# Design review of a minibinder against a cyanobacterial protein kinase

The target was a non-specific serine/threonine protein kinase from Cyanophyceae, possibly a single domain of the full protein.

Target sequence: MTSFPDFAAHGFQVIKELGHNSEGGRFTYLAKRLSDNCDAVVKQFQFSKSAGWDGFSAIEREIQSLQGLSHRGIPKYLDKFETDNGYCLVTEYFPADTLAVGRSFTPDQIKQIAVQILEILVHLQERMPPVIHRDVKPENILADNYLNVYLIDFGFARVGQ

Starting binder, a helical design of 63 residues: MDNEFLIFLFEILDEINSPKFQEKFKDRISQFAKELKESDDFQEVFDDFKEDFIEVKEKIKKQ

The two are predicted to dock like this:
Amino acid sequence: MTSFPDFAAHGFQVIKELGHNSEGGRFTYLAKRLSDNCDAVVKQFQFSKSAGWDGFSAIEREIQSLQGLSHRGIPKYLDKFETDNGYCLVTEYFPADTLAVGRSFTPDQIKQIAVQILEILVHLQERMPPVIHRDVKPENILADNYLNVYLIDFGFARVGQ
Amino acid sequence: MDNEFLIFLFEILDEINSPKFQEKFKDRISQFAKELKESDDFQEVFDDFKEDFIEVKEKIKKQ
Repeated sequence: MTSFPDFAAHGFQVIKELGHNSEGGRFTYLAKRLSDNCDAVVKQFQFSKSAGWDGFSAIEREIQSLQGLSHRGIPKYLDKFETDNGYCLVTEYFPADTLAVGRSFTPDQIKQIAVQILEILVHLQERMPPVIHRDVKPENILADNYLNVYLIDFGFARVGQ
Repeated sequence: MDNEFLIFLFEILDEINSPKFQEKFKDRISQFAKELKESDDFQEVFDDFKEDFIEVKEKIKKQ
């Protein structure tokens, strides 16, 4: 018995769950893209009364925001697909922990993190029209073992606002 | 510099996550990023940014 959705018809094999909000009907998975065996993130909105328009609207906003962006610190949009019980967004996977995880950083490392966050925000502000993430917090910022920094979760983002 | 600086930075960035700040603060964020990269005095650069942030915040409140 599998505890994961079967996305093989859409070209993805789920490896593990990365997170969920059952009340919002949103689930996030690490998956392998079958065509090239690359890691990807699959975000699923499952159809339900409690998930309603808010969950669906968040995924559509994230797709629209990401499709216009190209930056090393922002996950690339890869794909979208509909299933019998949901709607899915596929993005680039970064093998890194959030800044919400307890880690100690030296002052120089803190400077490097801050500069990279600011440069990502500058990139967003320079878009025509600008992209506003609207949910910048430690839980949405990743830092890997080489101190590369990434901004994730554009579900609240707005274009032009 | 410690994690306390990052926590405070996120609080500032969260507040400028509104359209009202974008018009007034867009160029300042770019300037701040450049100043951080070039300066040996991290705290001074941050204090200057904080002063500019407070000024814009007060200006928005008057509207």

The site lay along a largely hydrophobic helical face of the target, from Pro107 to Gln125. Beside it were loops carrying Leu99, Phe105 and Val131 through Pro138, and a strand carrying Ile141.

Each candidate made one edit to the parent sequence, meaning the best design up to that point, and was compared with it. All structures and outcomes here were predicted by modelling, and none was verified by measurement.

Candidate 1. The edit was phenylalanine 32 to methionine, in the binder's second helix, where the ring had rested against target Leu118. For binding to the target, it was predicted to be harmful. Met32 still met Leu118, and binder Phe42 gained contact with target Pro107. A flexible chain probably covered the leucine less well than a broad, rigid ring.

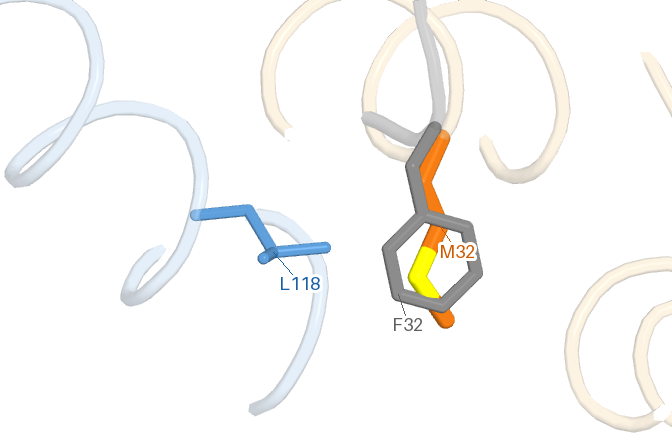
Phenylalanine 32 to methionine beside Leu118, with the old side chain in gray, the new one in orange and target residues in blue. The close-ups each come from a single predicted structure, whose polar contacts are dashed; the text counts only contacts that most of the models share.

Candidate 2. Asparagine 3 to valine changed a loop residue near the binder's N-terminus that had hydrogen bonded to the backbone of target Arg103. Modelled in complex with the target, the variant seemed a weaker binder. Val3 only grazed target Arg103, Phe105 and Ile110, so it may have been too short to offer useful packing in exchange for the bond.

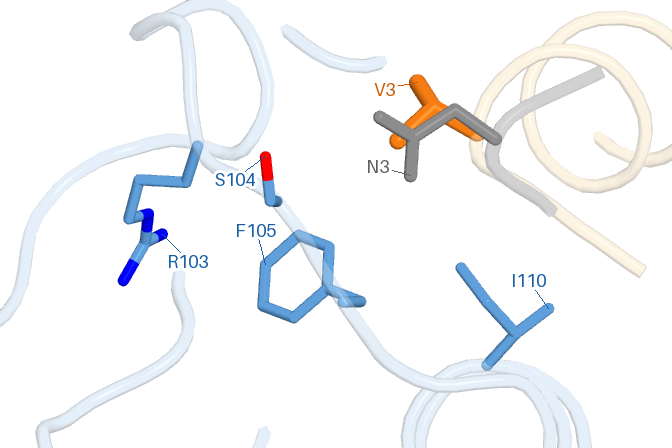
Asparagine 3 to valine, with target Arg103, Ser104, Phe105 and Ile110.

Candidate 3. Asparagine 3 to alanine replaced the same partner of the target's Arg103 backbone. This was expected to hurt binding greatly. The model could not place the binder reliably, leaving no contacts to interpret. A methyl group plausibly supplied neither a hydrogen bond nor enough bulk to compensate.

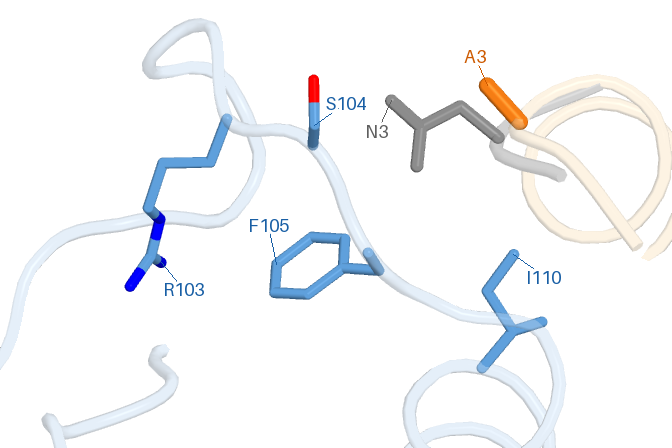
Asparagine 3 to alanine, shown near target Arg103, Ser104, Phe105 and Ile110.

Candidate 4. Isoleucine 29 to leucine altered a second-helix residue that had lightly brushed target Leu118, Val122 and Gln125. The predicted effect on binding was essentially no change, and the parent sequence stayed. Leu29 settled against Leu118, and binder Leu36 reached target Ala114. The two hydrophobic isomers apparently served about equally well.

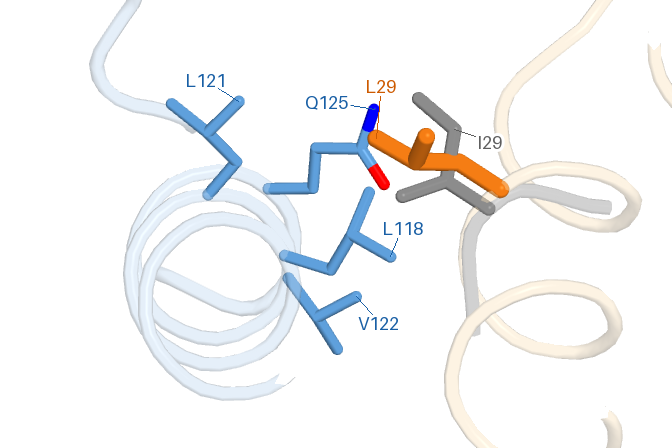
Isoleucine 29 to leucine, with target Leu118, Leu121, Val122 and Gln125.

Candidate 5. Leucine 36 to isoleucine fell later in that helix, where the side chain had leaned on target Val115 and the backbone had hydrogen bonded to target Lys111. Calculations indicated that it strongly disfavored complex formation. No dependable binding arrangement emerged. Isoleucine branches close to the backbone, which may have spoiled a fit that relied on leucine's shape.

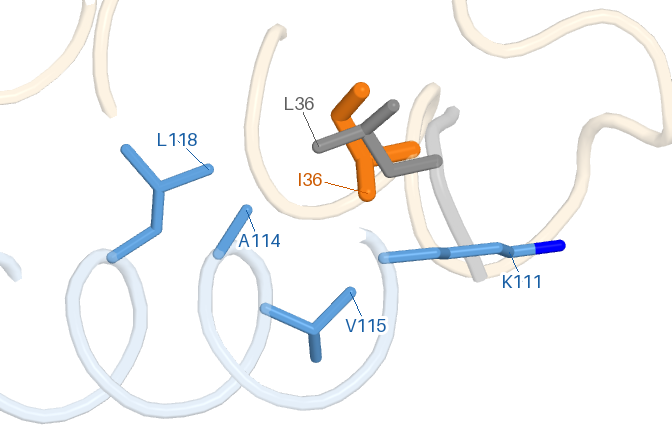
Leucine 36 to isoleucine, with target Lys111, Ala114, Val115 and Leu118.

Candidate 6. Leucine 6 to arginine was built into the binder's first helix, where the leucine had nestled against target Ile110 and Ile113. The variant was predicted to be a much weaker binder. Its position on the target was uncertain. The likely cause was the cost of pushing a long, charged side chain into a hydrophobic patch.

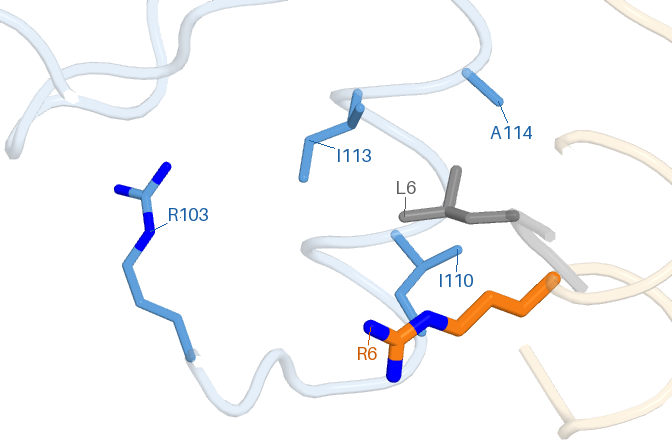
Leucine 6 to arginine, with target Arg103, Ile110, Ile113 and Ala114.

Candidate 7. Phenylalanine 32 to glutamine returned to the ring that lay on target Leu118. In the prediction, the edit was harmful to binding. The complex could not be modelled with confidence. Together with the methionine result, this suggested that Leu118 was better covered by an aromatic ring than by a flexible chain, polar or not.

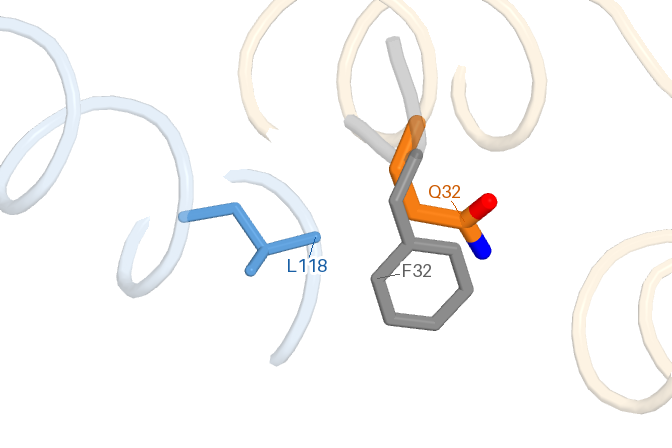
Phenylalanine 32 to glutamine, next to target Leu118.

Candidate 8. Asparagine 3 to glutamate put an acid in place of the amide bonded to the target's Arg103 backbone. The modelled variant appeared to bind more weakly. No trustworthy placement was found, and so there was no evidence of a salt bridge to the arginine. The charge may have been poorly suited to the neighbourhood of target Phe105 and Ile110.

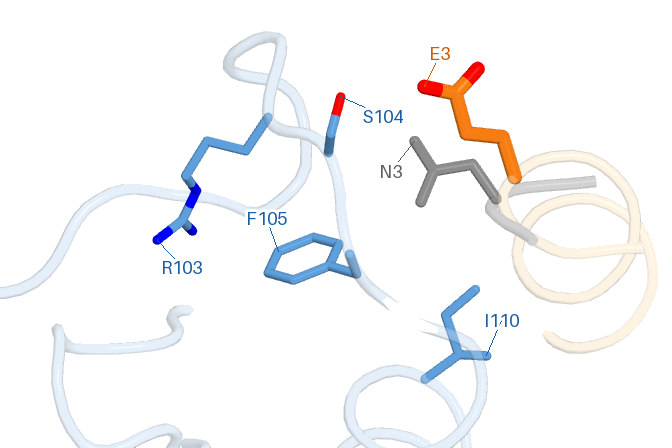
Asparagine 3 to glutamate, with target Arg103, Ser104, Phe105 and Ile110.

Candidate 9. Serine 39 to glutamate sat in the loop after the binder's second helix, where the backbone had hydrogen bonded to target Lys111. It was not expected to change binding appreciably, and was not kept. Glu39 made only glancing contact with Lys111. Binder Asp14 gained contact with target Asp135, and binder Ile16 and Asn17 with target Leu121, while binder Gln22 lost its bond to target Gln125. These shifts may have cancelled out.

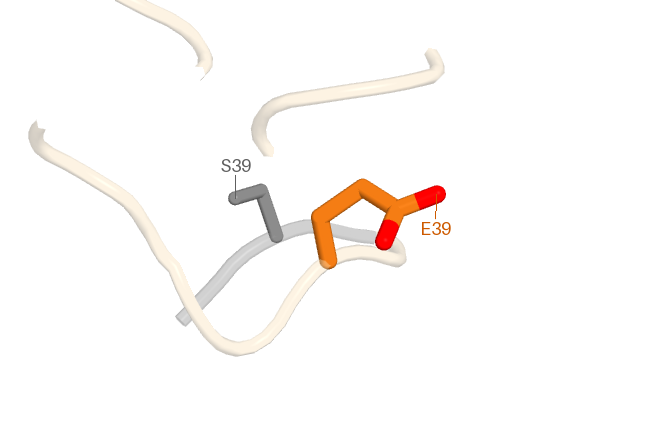
Serine 39 to glutamate, with no target residue near enough to be drawn.

Candidate 10. Leucine 9 to methionine changed a first-helix residue that had covered target Ala114. The computed verdict on binding was little or no change, so the parent sequence stood. Met9 lay against target Leu118 instead. Binder Asp14 and Asn17 gained hydrogen bonds to the target backbone at Asp135 and His133, respectively, and the bond from binder Gln22 to target Gln125 disappeared. One hydrophobic contact seemed to substitute for another.

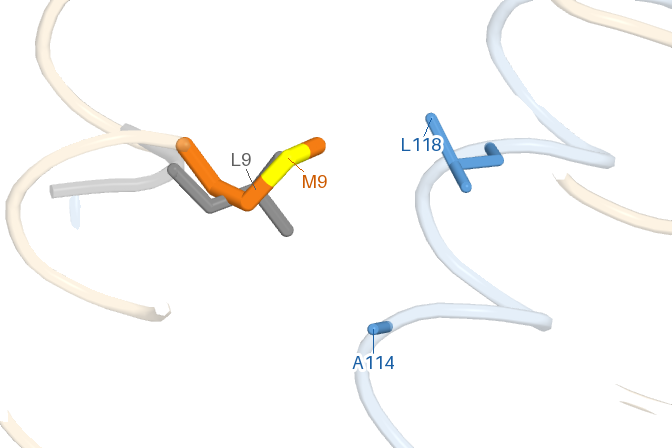
Leucine 9 to methionine, with target Ala114 and Leu118.

Candidate 11. Alanine 33 to leucine enlarged a second-helix residue that had touched target Leu118. Calculations indicated that it favored complex formation, and it became the parent sequence. Leu33 spanned target Val115, Leu118, Glu119 and Val122, probably filling space that alanine had left open. Binder Lys26 and Ser30 took over hydrogen bonding to target Gln125 from binder Gln22, and binder Lys37 packed against target Glu119.

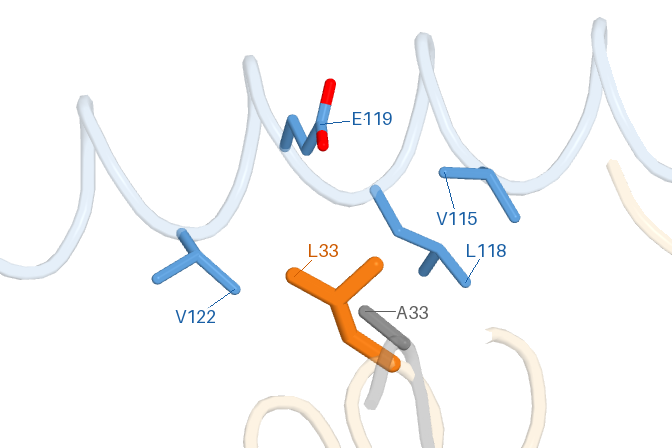
Alanine 33 to leucine, with target Val115, Leu118, Glu119 and Val122.

Candidate 12. Proline 19 to lysine was built on the Leu33 parent sequence, at the start of the second helix, where the proline had contacted target Gln161. The variant was predicted to be neither stronger nor weaker, and was set aside. Lys19 kept the contact and added a hydrogen bond to Gln161. A bond to the last residue of the modelled chain, probably exposed to water, may have been worth little.

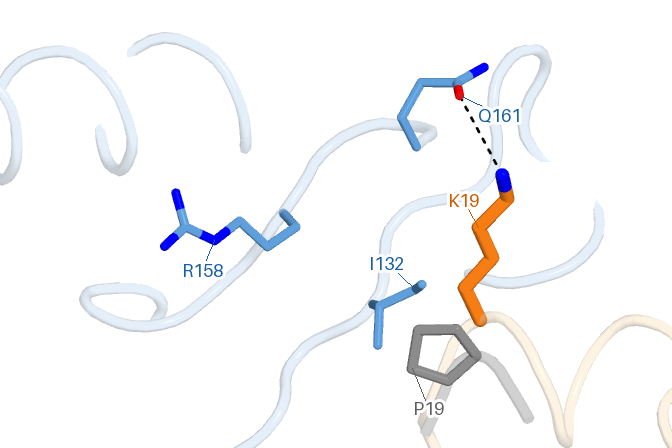
Proline 19 to lysine, with target Ile132, Arg158 and Gln161.

Candidate 13. Isoleucine 29 to asparagine made a polar residue of one that had skimmed target Leu118, Val122 and Gln125. For binding, the edit was computed to be detrimental. Asn29 did hydrogen bond to Gln125. Since leucine had been tolerated here, the bond probably failed to repay the loss of hydrophobic bulk, whether against the target or within the binder.

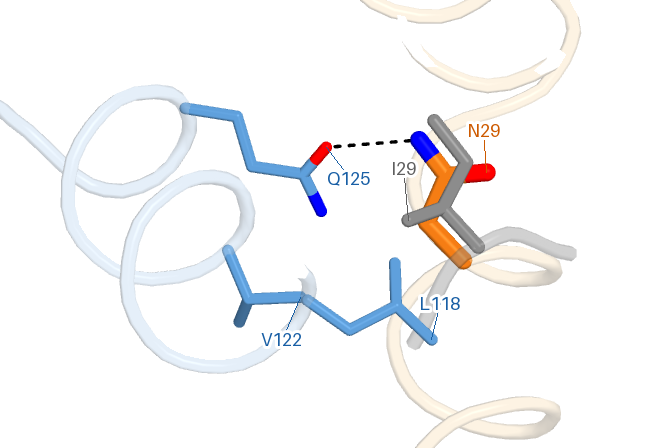
Isoleucine 29 to asparagine, with target Leu118, Val122 and Gln125.

Candidate 14. Asparagine 3 to leucine again replaced the amide that bonded to the target's Arg103 backbone. In the model, the variant seemed no different as a binder, and it was not adopted. Leu3 loosely touched target Leu99, Arg103, Phe105 and Ile110. Binder Leu6 lost contact with Phe105, and binder Lys26 and Ser30 lost their bonds to target Gln125. Leucine's reach may have compensated where valine and alanine fell short, although the parent sequence had also changed since those candidates.

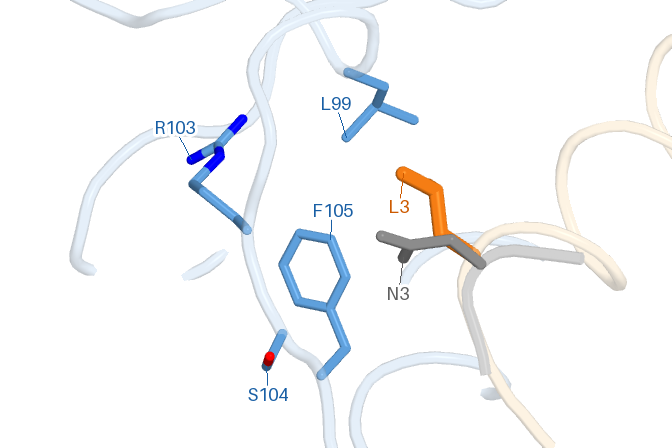
Asparagine 3 to leucine, with target Leu99, Arg103, Ser104 and Phe105.

Candidate 15. Leucine 36 to alanine shortened the side chain on target Val115, at a position whose backbone bonded to target Lys111. This was predicted to hurt binding. The backbone bond survived, but the Val115 contact did not. Binder Leu9 and Leu13 gained contacts around target Ile117, while binder Leu33 left target Val122 and binder Lys26 and Ser30 released target Gln125. Taken with the isoleucine result, this implied that both leucine's size and its shape mattered.

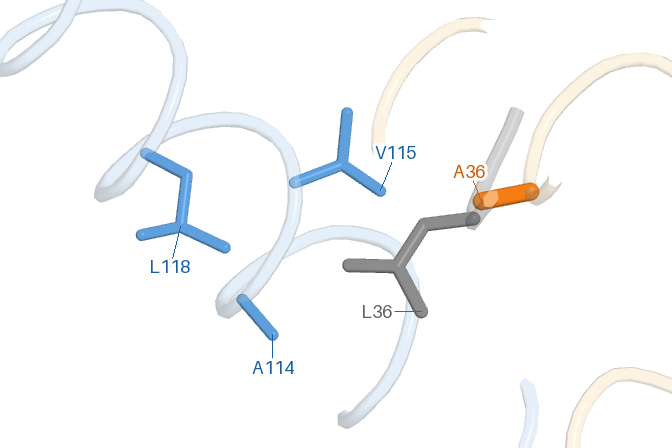
Leucine 36 to alanine, with target Ala114, Val115 and Leu118.

Candidate 16. Phenylalanine 42 to tyrosine added a hydroxyl to a ring in the binder's third helix that had lain against target Ile110 and Lys111. The predicted effect on binding was a large gain, and this became the parent sequence. Tyr42 stayed on Lys111 and hydrogen bonded to the backbone of target Pro107, likely anchoring that end of the site. Binder Asn3 traded its Arg103 bond for packing on target Ile110, binder Phe5 reached target Ala114, and binder Leu13 shifted from target Leu121 to Ile117.

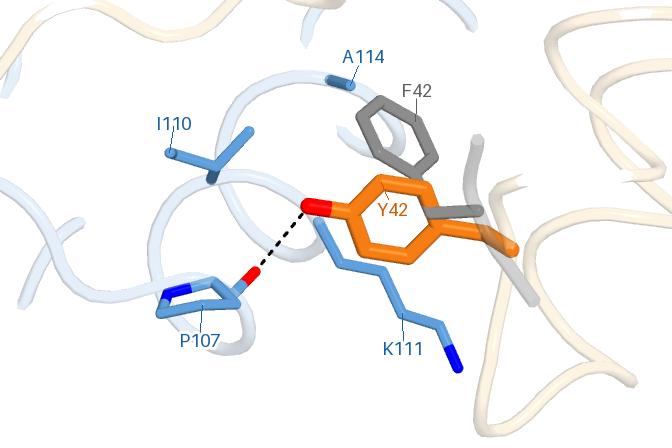
Phenylalanine 42 to tyrosine, with target Pro107, Ile110, Lys111 and Ala114.

Candidate 17. Lysine 26 to histidine changed a second-helix residue that had both packed against target Gln125 and bonded to it through the backbone. Calculations indicated that it disfavored complex formation. His26 kept only the packing. Binder Ser30 also lost its Gln125 bond and binder Leu33 left target Val122, which apparently outweighed gains such as a bond from binder Asp14 to the backbone of target Arg134.

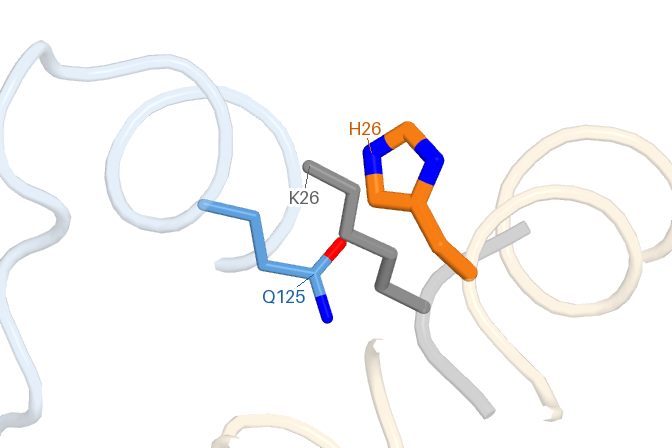
Lysine 26 to histidine, beside target Gln125.

Candidate 18. Lysine 26 to leucine put a hydrophobic side chain at the same contact with target Gln125. The variant was predicted to be a far weaker binder. Leu26 touched Gln125 but repeated the losses seen with histidine, and binder Asn17 also lost its bond to the backbone of target His133. Lysine's long, flexible chain may have let the helix sit where these bonds could form, though the contacts did not show how.

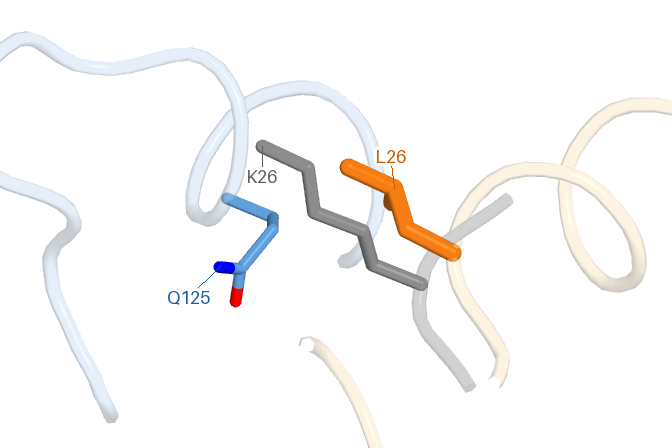
Lysine 26 to leucine, beside target Gln125.

The best design overall was candidate 16, which carried alanine 33 to leucine and phenylalanine 42 to tyrosine. It was predicted to bind far better than the starting design, with a confidently modelled interface.

Final sequence: MDNEFLIFLFEILDEINSPKFQEKFKDRISQFLKELKESDDYQEVFDDFKEDFIEVKEKIKKQ

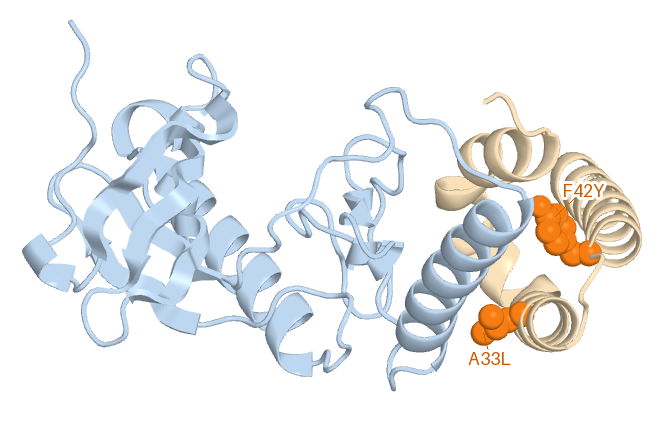
The whole final complex, with the target in pale blue, the binder in pale orange and the side chains that differ from the start as orange spheres.

The predictions favored close hydrophobic coverage of the target helix, with hydrogen bonds at both ends. In the binder, that meant leucine at 6 against target Ile110, an aromatic ring at 32 on Leu118, leucine at 33 reaching from Val115 to Val122, and leucine at 36 on Val115. At one end, binder Tyr42 bonded to the target's Pro107 backbone. At the other, lysine was preferred at binder position 26, joining Gln22 and Ser30 around target Gln125. Binder Phe10, Leu13, Asp14 and Asn17 engaged the target's loops and binder Lys37 formed a salt bridge with target Glu119, but these positions were never varied.

The model tolerated leucine at binder positions 3 and 29, methionine at 9, lysine at 19 and glutamate at 39, without benefit. It argued against a charge at 6, flexible chains at 32, a polar residue at 29, isoleucine or alanine at 36, histidine or leucine at 26, and small or acidic replacements at 3. The added hydrogen bond that paid off in the predictions came from a side chain that also kept its hydrophobic ring.